Q: How does a small protein grip a surface where aromatic rings, prolines and a methionine lie among acidic and hydroxyl-bearing side chains? It has to cover the greasy parts without stranding polar groups that would otherwise bond to water. The target here is the chi subunit of DNA polymerase III from Comamonadaceae, and its partner is a 72-residue minibinder.

The target sequence: MTRIDFHSNVTDPCQYACRLLRKASSQGARVLVTVDAPLLAPLDQALWALGDTEFVPHCRSSDDPDMLAASPIVLHDAAGGALPAIEVAVLVNLSRQLPQGFERFERLIEILPTPEHDAEGVALARQRWKHYKDRGYALKNHVAGG

The starting binder: MKTARVRIKLEDREIEVELADKGNYAPVKNIETGEKVPVMSKENFDPEKPAEGYAQWKGLTVKDVEVLEVKE

Computed backbone of the complex, before any changes:
């Protein structure tokens, strides 16, 4: 049954996601990331620009099938339809939407901005928390330090 | 689309890769194994950089990098 972790009160979701994705990748995990359109390009850019020689290999769900198969990280526009049919254990949600099909993953990680930045996004995330809780999923919340 | 073949010299062997310019990243293919990895690149395509990035991703220590061919 999917384990669900919320990372709440994140001041820089892009940078937070980059650190999380690098760690997951270094541990051999393949990760699918759902993200809203305004954050897709910034996250894509940030993953390439960790440092002069440091990066996380990744592609977009719209890339060729051989790139999807080869990439440790796949970025998916939440508005771009159904989740790609790839075999990955970890789903990271940066979008305001409930990621339909999350149940097939071993782990779902929700990354949430500060209420000051996106009060509506946080309110929507509370609805997802209730949805997961009502269905009996194991939930944890990790309050980021700002 | 530009492509390049690059020889990566390691302490005890050499690896040949083929890579393509996709702007901010380059798909790198190991010719011998067929492994393909998206690797960091810059807009001014410099084949040595993504070749070194591939080796870094693989945890390999690079002695030298030689660009064998660049195609348009």

A: Every structure and binding effect here is computed, and none is measured. Each step mutates the incumbent, the best binder so far, and is judged against it.

Q: Compare the Q56I variant with the starting binder: which is predicted to bind more tightly?

A: The starting binder, which remains the incumbent. The mutation replaces an amide in the binder's first helix with a branched hydrocarbon. Neither design docks in a reliable position, so contacts cannot explain the loss.

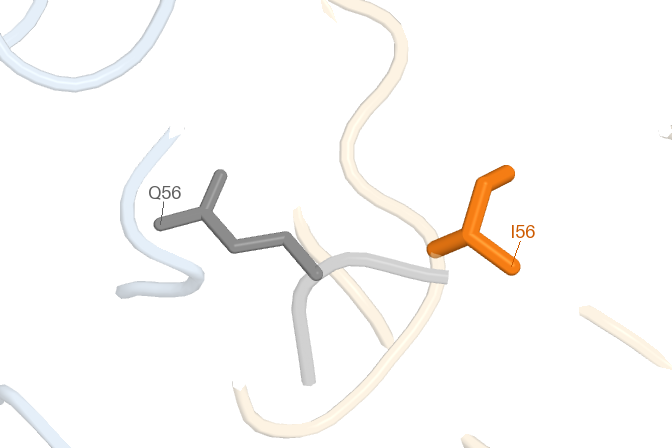
Q56I, with the old binder laid onto the new pose, the old side chain gray and the new one orange; target residues, blue in close-ups, are too distant to be drawn. Here and below, any dashes link polar atoms that lie close in one sampled model; the text counts only contacts that most of the models share.

Q: In the model, does M40R+P50L+Q56K+W57Y tighten or loosen the complex?

A: Neither; predicted binding is about the same, and the incumbent stays. Binder position 40 lies in a loop and the others in the first helix. The placement is still uncertain, and helpful and harmful mutations could be cancelling.

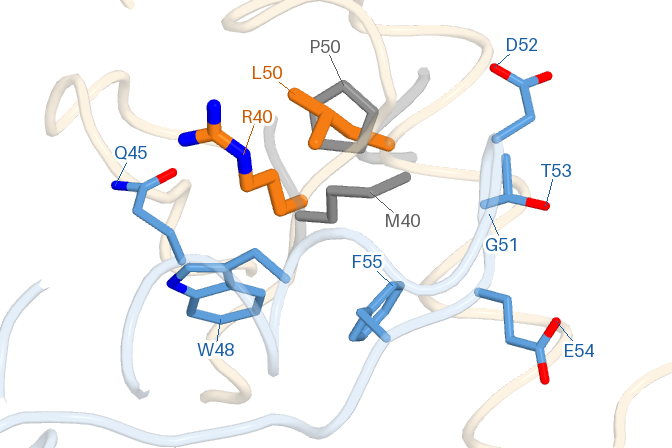
M40R and P50L, with target residues including W48, D52, T53 and F55.

Q: With Q56K+W57A, is binding tightened or loosened?

A: Loosened, by the look of the prediction, so both are dropped. The binder's helix gains a positive charge and gives up a large aromatic ring. Losing that surface may matter, but there is no trustworthy pose to confirm it.

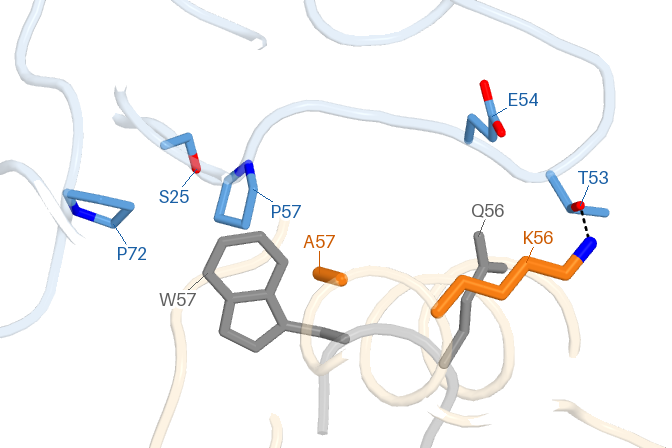
W57A and Q56K, with target S25, T53, E54, P57 and P72.

Q: Consider M40R alone. Does it raise, lower or preserve binding?

A: It raises predicted binding and is carried forward. The binder now takes a defined position, with its loop arginine lying against target W48 and F55 and hydrogen bonding to the target backbone at W48, G51 and D52. Arginine can donate hydrogen bonds to carbonyl oxygens, as a methionine side chain cannot, which plausibly helps anchor this particular design.

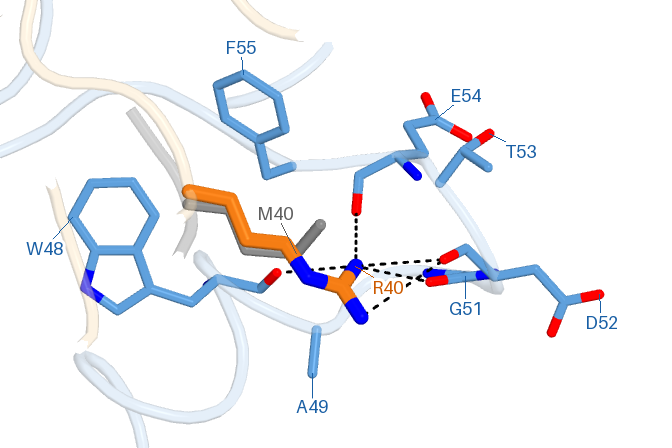
M40R, with target residues including W48, G51, D52 and F55.

Q: Does G53F+W57M weaken or strengthen the association?

A: It does neither in the model, and is not kept. In the binder's helix, G53 only grazes target F55, whereas phenylalanine rests on both T53 and F55. Binder W57 lies against target S25 and P57, while methionine meets F55 instead. A gain at one position may offset a loss at the other.

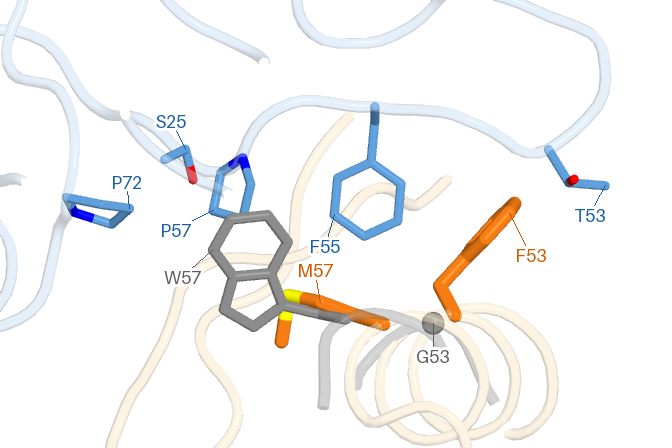
W57M and G53F, with target S25, T53, F55, P57 and P72.

Q: Any binding penalty or bonus from P38E?

A: A large predicted penalty, so the incumbent stands. Binder P38, on the fourth strand, nestles among target P57, H58, M67 and S71. With glutamate there, the binder no longer docks reliably. The likely cause is the cost of taking a carboxylate out of water and into a largely nonpolar patch.

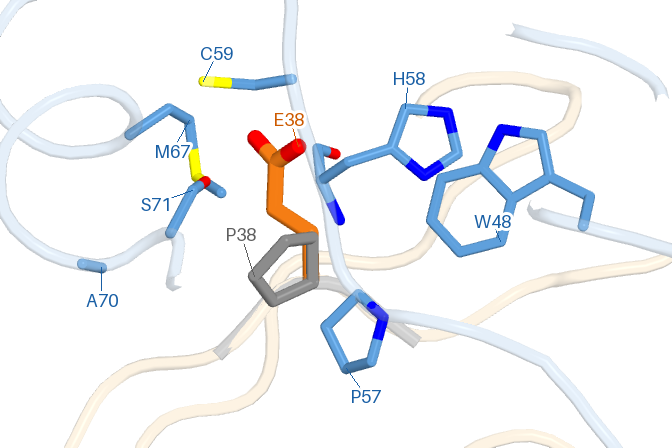
P38E laid onto the earlier design's pose, with target residues including P57, H58, M67 and S71.

Q: Between Y25R+P38Y and the incumbent, which binds more tightly?

A: The variant, by a wide predicted margin, and it becomes the incumbent. Binder loop residue 25 touches target W48 before and after, while Y38 lies on target M67 and A70. Elsewhere, binder W57 gains a hydrogen bond to target S25, and binder Q56 bonds to the side chain of target T53 instead of its backbone. Binder P27 leaves target M67, and binder K36 loses its salt bridge to target D66. Tyrosine may suit the nonpolar patch, but this step cannot divide the credit.

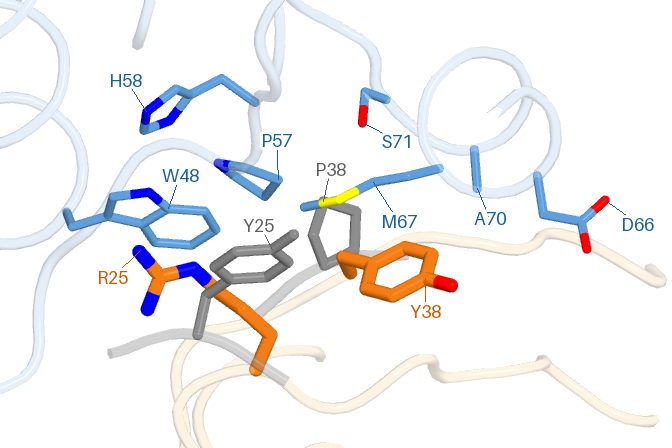
P38Y and Y25R, with target residues including W48, D66, M67 and A70.

Q: Does R25Y+Q56N tighten or loosen the modelled complex?

A: It loosens the modelled complex and is set aside. Binder residue 25 moves from target W48 to M67. The shorter amide at binder position 56 trades the side chain of target T53 for hydrogen bonds to that residue's backbone and to E54. Binder R40 also loses its bonds to the target backbone, which may contribute.

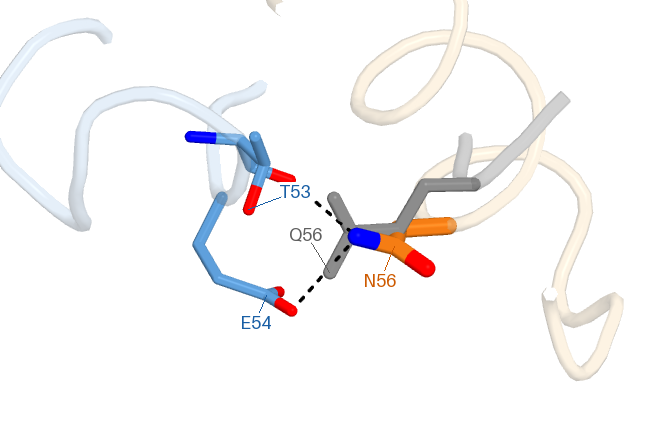
Q56N, with target T53 and E54.

Q: With Y38P+Q56N, is binding tightened or loosened?

A: Greatly loosened, going by the prediction, so neither is kept. Binder P38 retains target M67 and A70 and adds P57, binder N56 bonds to target T53 and E54, and binder R40 and K42 gain salt bridges to target D52. These contacts hardly explain the drop. Since the previous step also carries Q56N, suspicion falls on the proline, though position 25 differs too.

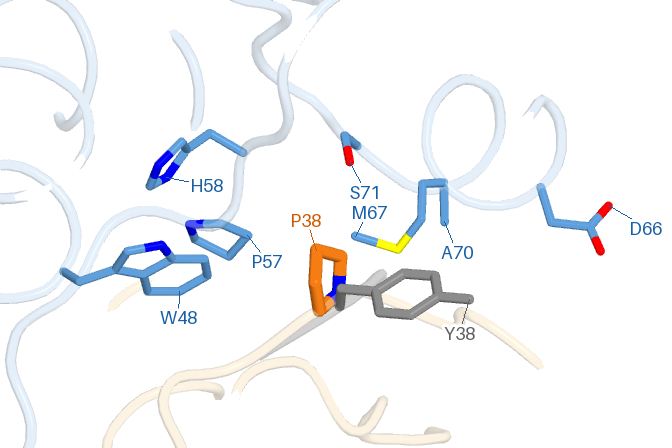
Y38P, with target residues including P57, M67 and A70.

Q: Consider Y38Q+R40G+Y54F+W57Y. Does it raise, lower or preserve binding?

A: It lowers predicted binding sharply, and the incumbent stays. No dependable pose remains. The binder gives up the tyrosine on target M67 and A70, the arginine on target W48 and F55, and the tryptophan on target S25, P57 and P72; its Y54 only brushes target F55 beforehand. Disturbing strand, loop and helix together is probably too much, but no single mutation can be blamed.

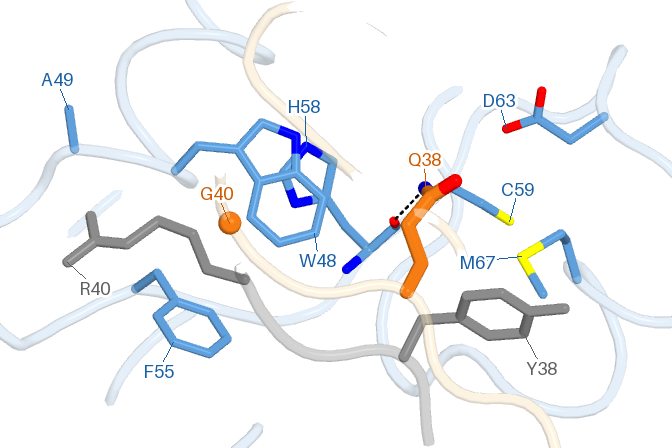
Y38Q and R40G, with target residues including W48, F55, H58 and M67.

Q: Does R25Y+P27L+P50L+Q56N weaken or strengthen the association?

A: It strengthens the predicted association, and all four are carried forward. Binder Y25 again moves to target M67, and N56 bonds to target T53 while resting on E54. Binder Y38 gains a backbone-to-backbone hydrogen bond with target A70, and binder E52 reaches target T53, although R40 loses its bonds to the target backbone.

Because R25Y+Q56N alone loses to the same incumbent, the leucines together make the difference. Yet L27, on the binder's third strand, has no lasting contact, and L50, in its helix, only skims target F55. Proline restricts the backbone and lacks an amide hydrogen, so replacing it may let the strand or helix sit better.

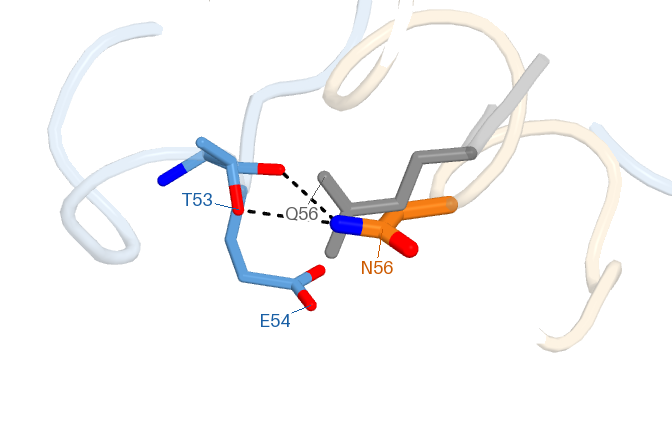
Q56N, with target T53 and E54.

Q: Compare Y38V with the incumbent: which binds more tightly?

A: The Y38V variant is predicted to, and it takes over. Valine keeps the contacts with target M67 and A70, including the backbone hydrogen bond, and also reaches P57, H58 and S71. A compact, branched side chain that favors strands seems to fit this patch more closely than a long aromatic one.

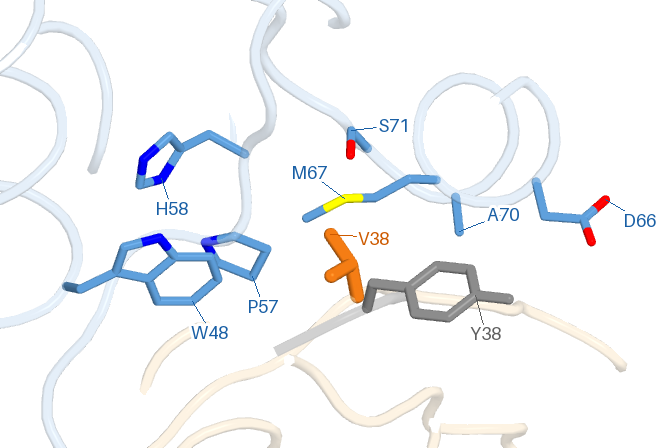
Y38V, with target residues including P57, H58, M67, A70 and S71.

Q: In the model, does R40M tighten or loosen the complex?

A: Neither; computed binding is about level, so arginine stays. By now binder R40 simply leans on target W48. Methionine scarcely reaches that ring, but binder S41 comes into contact with it, while binder V38 loses target P57, H58 and S71. Arginine's earlier advantage may depend on the backbone hydrogen bonds, which this incumbent lacks.

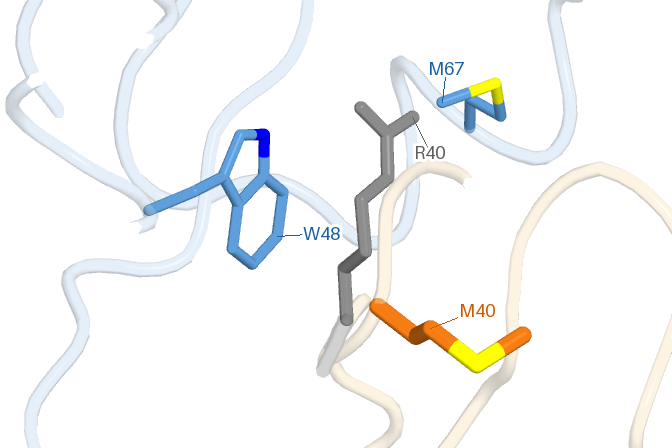
R40M, with target W48 and M67.

Q: With V37W, is binding tightened or loosened?

A: Loosened, the prediction suggests, so valine remains. Binder V37, on the fourth strand, sits on target P57, whereas tryptophan lies against S71 and P72. The large ring probably cannot occupy valine's place, and its new contacts appear to be a poor exchange.

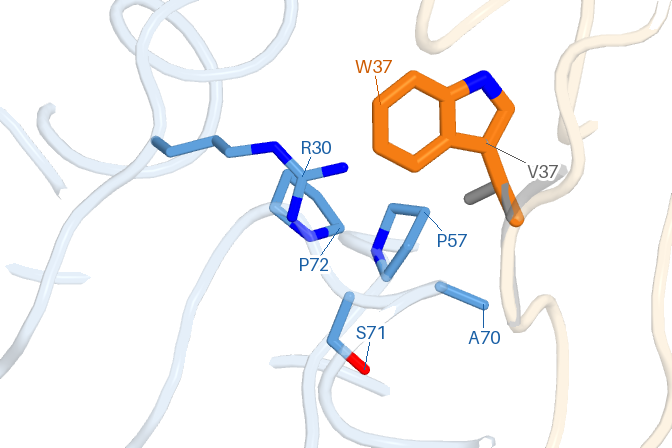
V37W, with target residues including P57, S71 and P72.

Q: Consider R40H+L50F. Does it raise, lower or preserve binding?

A: It lowers modelled binding and is dropped. Histidine still meets target W48, and phenylalanine, like leucine, hardly reaches target F55. Binder V38, however, slips away from target P57 and S71, so the cost may be indirect. Either mutation could be responsible.

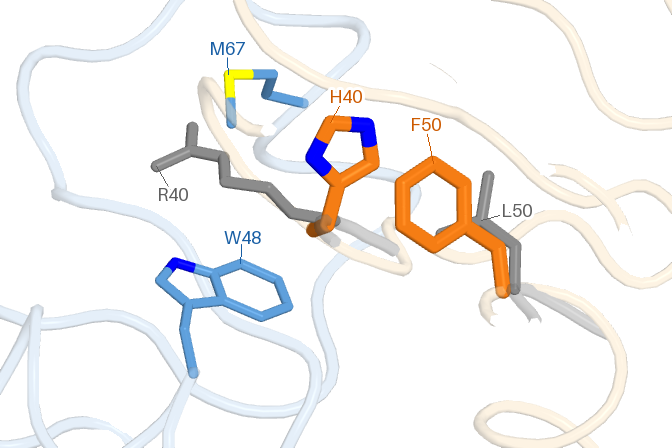
R40H and L50F, with target W48 and M67.

Q: Does G53A weaken or strengthen the association?

A: It weakens it greatly in the model, so glycine stays. Binder G53 passes lightly by target T53 and F55, and alanine's methyl group presses on both, while binder V37 picks up target P72. Added contact is no guarantee of improvement: the methyl may disturb how the helix sits in this design.

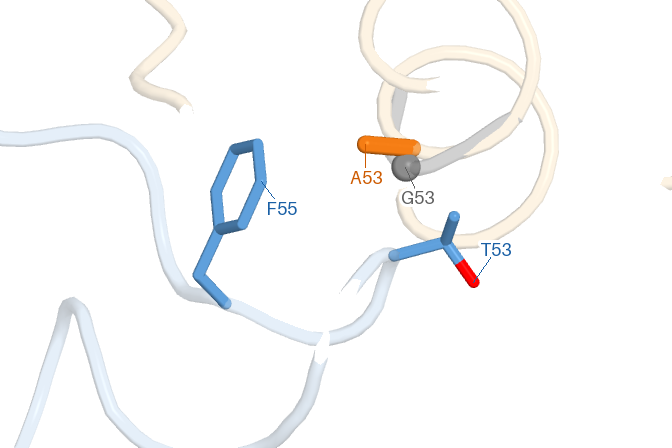
G53A, with target T53 and F55.

Q: Any binding penalty or bonus from G53S?

A: A large predicted penalty, and glycine again stays. Serine also presses on target T53 and F55, while binder K49 loses target T53 and binder N56 loses its hydrogen bond and packing with target E54. That suggests a displaced helix. Size cannot be the whole explanation, since phenylalanine is tolerated here alongside W57M in an earlier design; the preference for glycine seems to depend on the surrounding sequence.

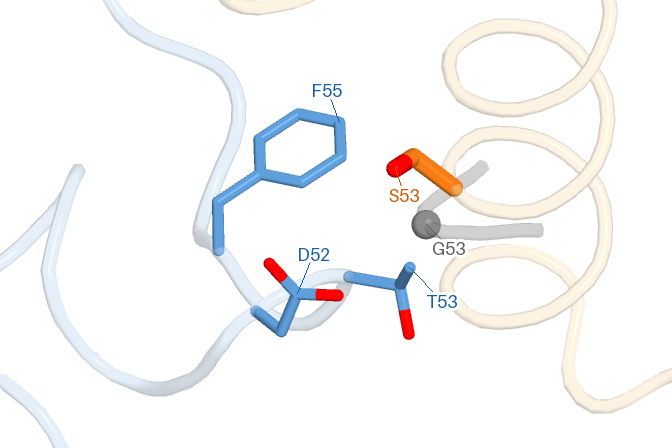
G53S, with target D52, T53 and F55.

Q: And is there a penalty or bonus from V39M+R40I+K42R+E52S?

A: A large penalty is predicted, and none is kept. On the binder's fourth strand, M39 retains target F55 and adds P57. In its loop, I40 still meets target W48, and residue 42, previously without a stable contact, just brushes that ring. In its helix, S52 keeps touching target T53. Binder N56 again loses its hold on target E54, which may matter, but the mutations cannot be separated.

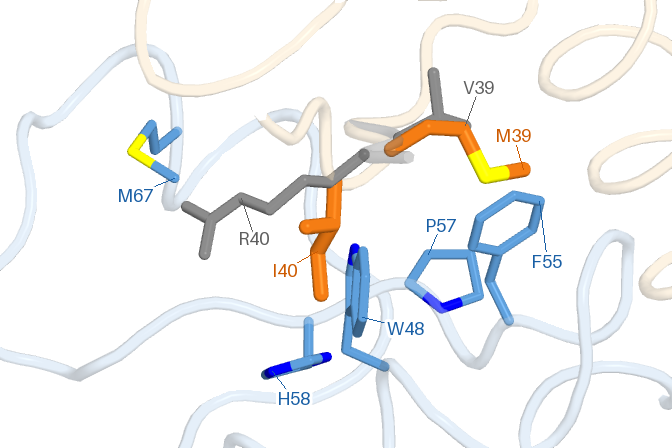
V39M and R40I, with target W48, F55, P57, H58 and M67.

Q: Which design comes out best overall?

A: The incumbent established by Y38V, which is predicted to bind far better than the start and has a confidently modelled interface. It differs from the start by P27L+P38V+M40R+P50L+Q56N, with position 25 back at tyrosine.

Its sequence: MKTARVRIKLEDREIEVELADKGNYALVKNIETGEKVVVRSKENFDPEKLAEGYANWKGLTVKDVEVLEVKE

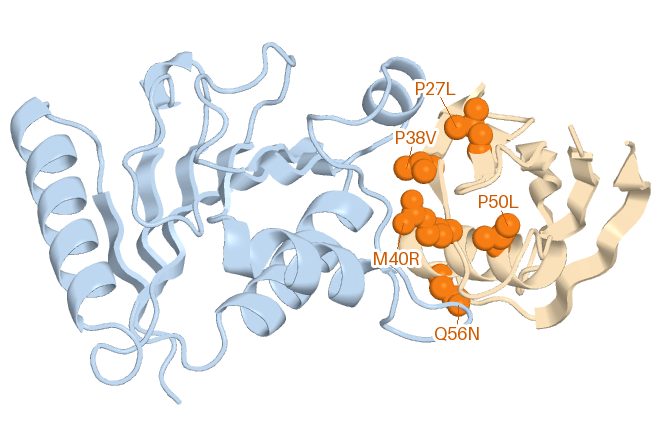
The whole final complex, with the target pale blue, the binder pale orange and the side chains that differ from the start as orange spheres.

Q: What does this target want from a binder?

A: The predictions favor compact nonpolar side chains along the binder's fourth strand. V37 covers target P57, V39 covers target F55, and V38 fits among target P57, H58, M67, A70 and S71 while hydrogen bonding to the backbone of A70. From the binder's loops, Y25 rests on target M67 and R40 on target W48, though methionine serves about as well at 40 in the best design.

On the binder's helix, the favored design pairs polar groups with polar partners. K49 forms a salt bridge with target D52, E52 lies against target T53, and N56 hydrogen bonds to target T53 and E54. Binder W57 bonds to target S25 and spreads over S26, P57 and P72. These roles come from the modelled contacts, and their individual worth is not isolated.

The predictions also favor glycine at binder position 53 in this setting, and leucines over prolines at 27 and 50, taken as a pair. They argue against glutamate at 38, tryptophan at 37, alanine or serine at 53, and replacing the main strand, loop and helix contacts all at once.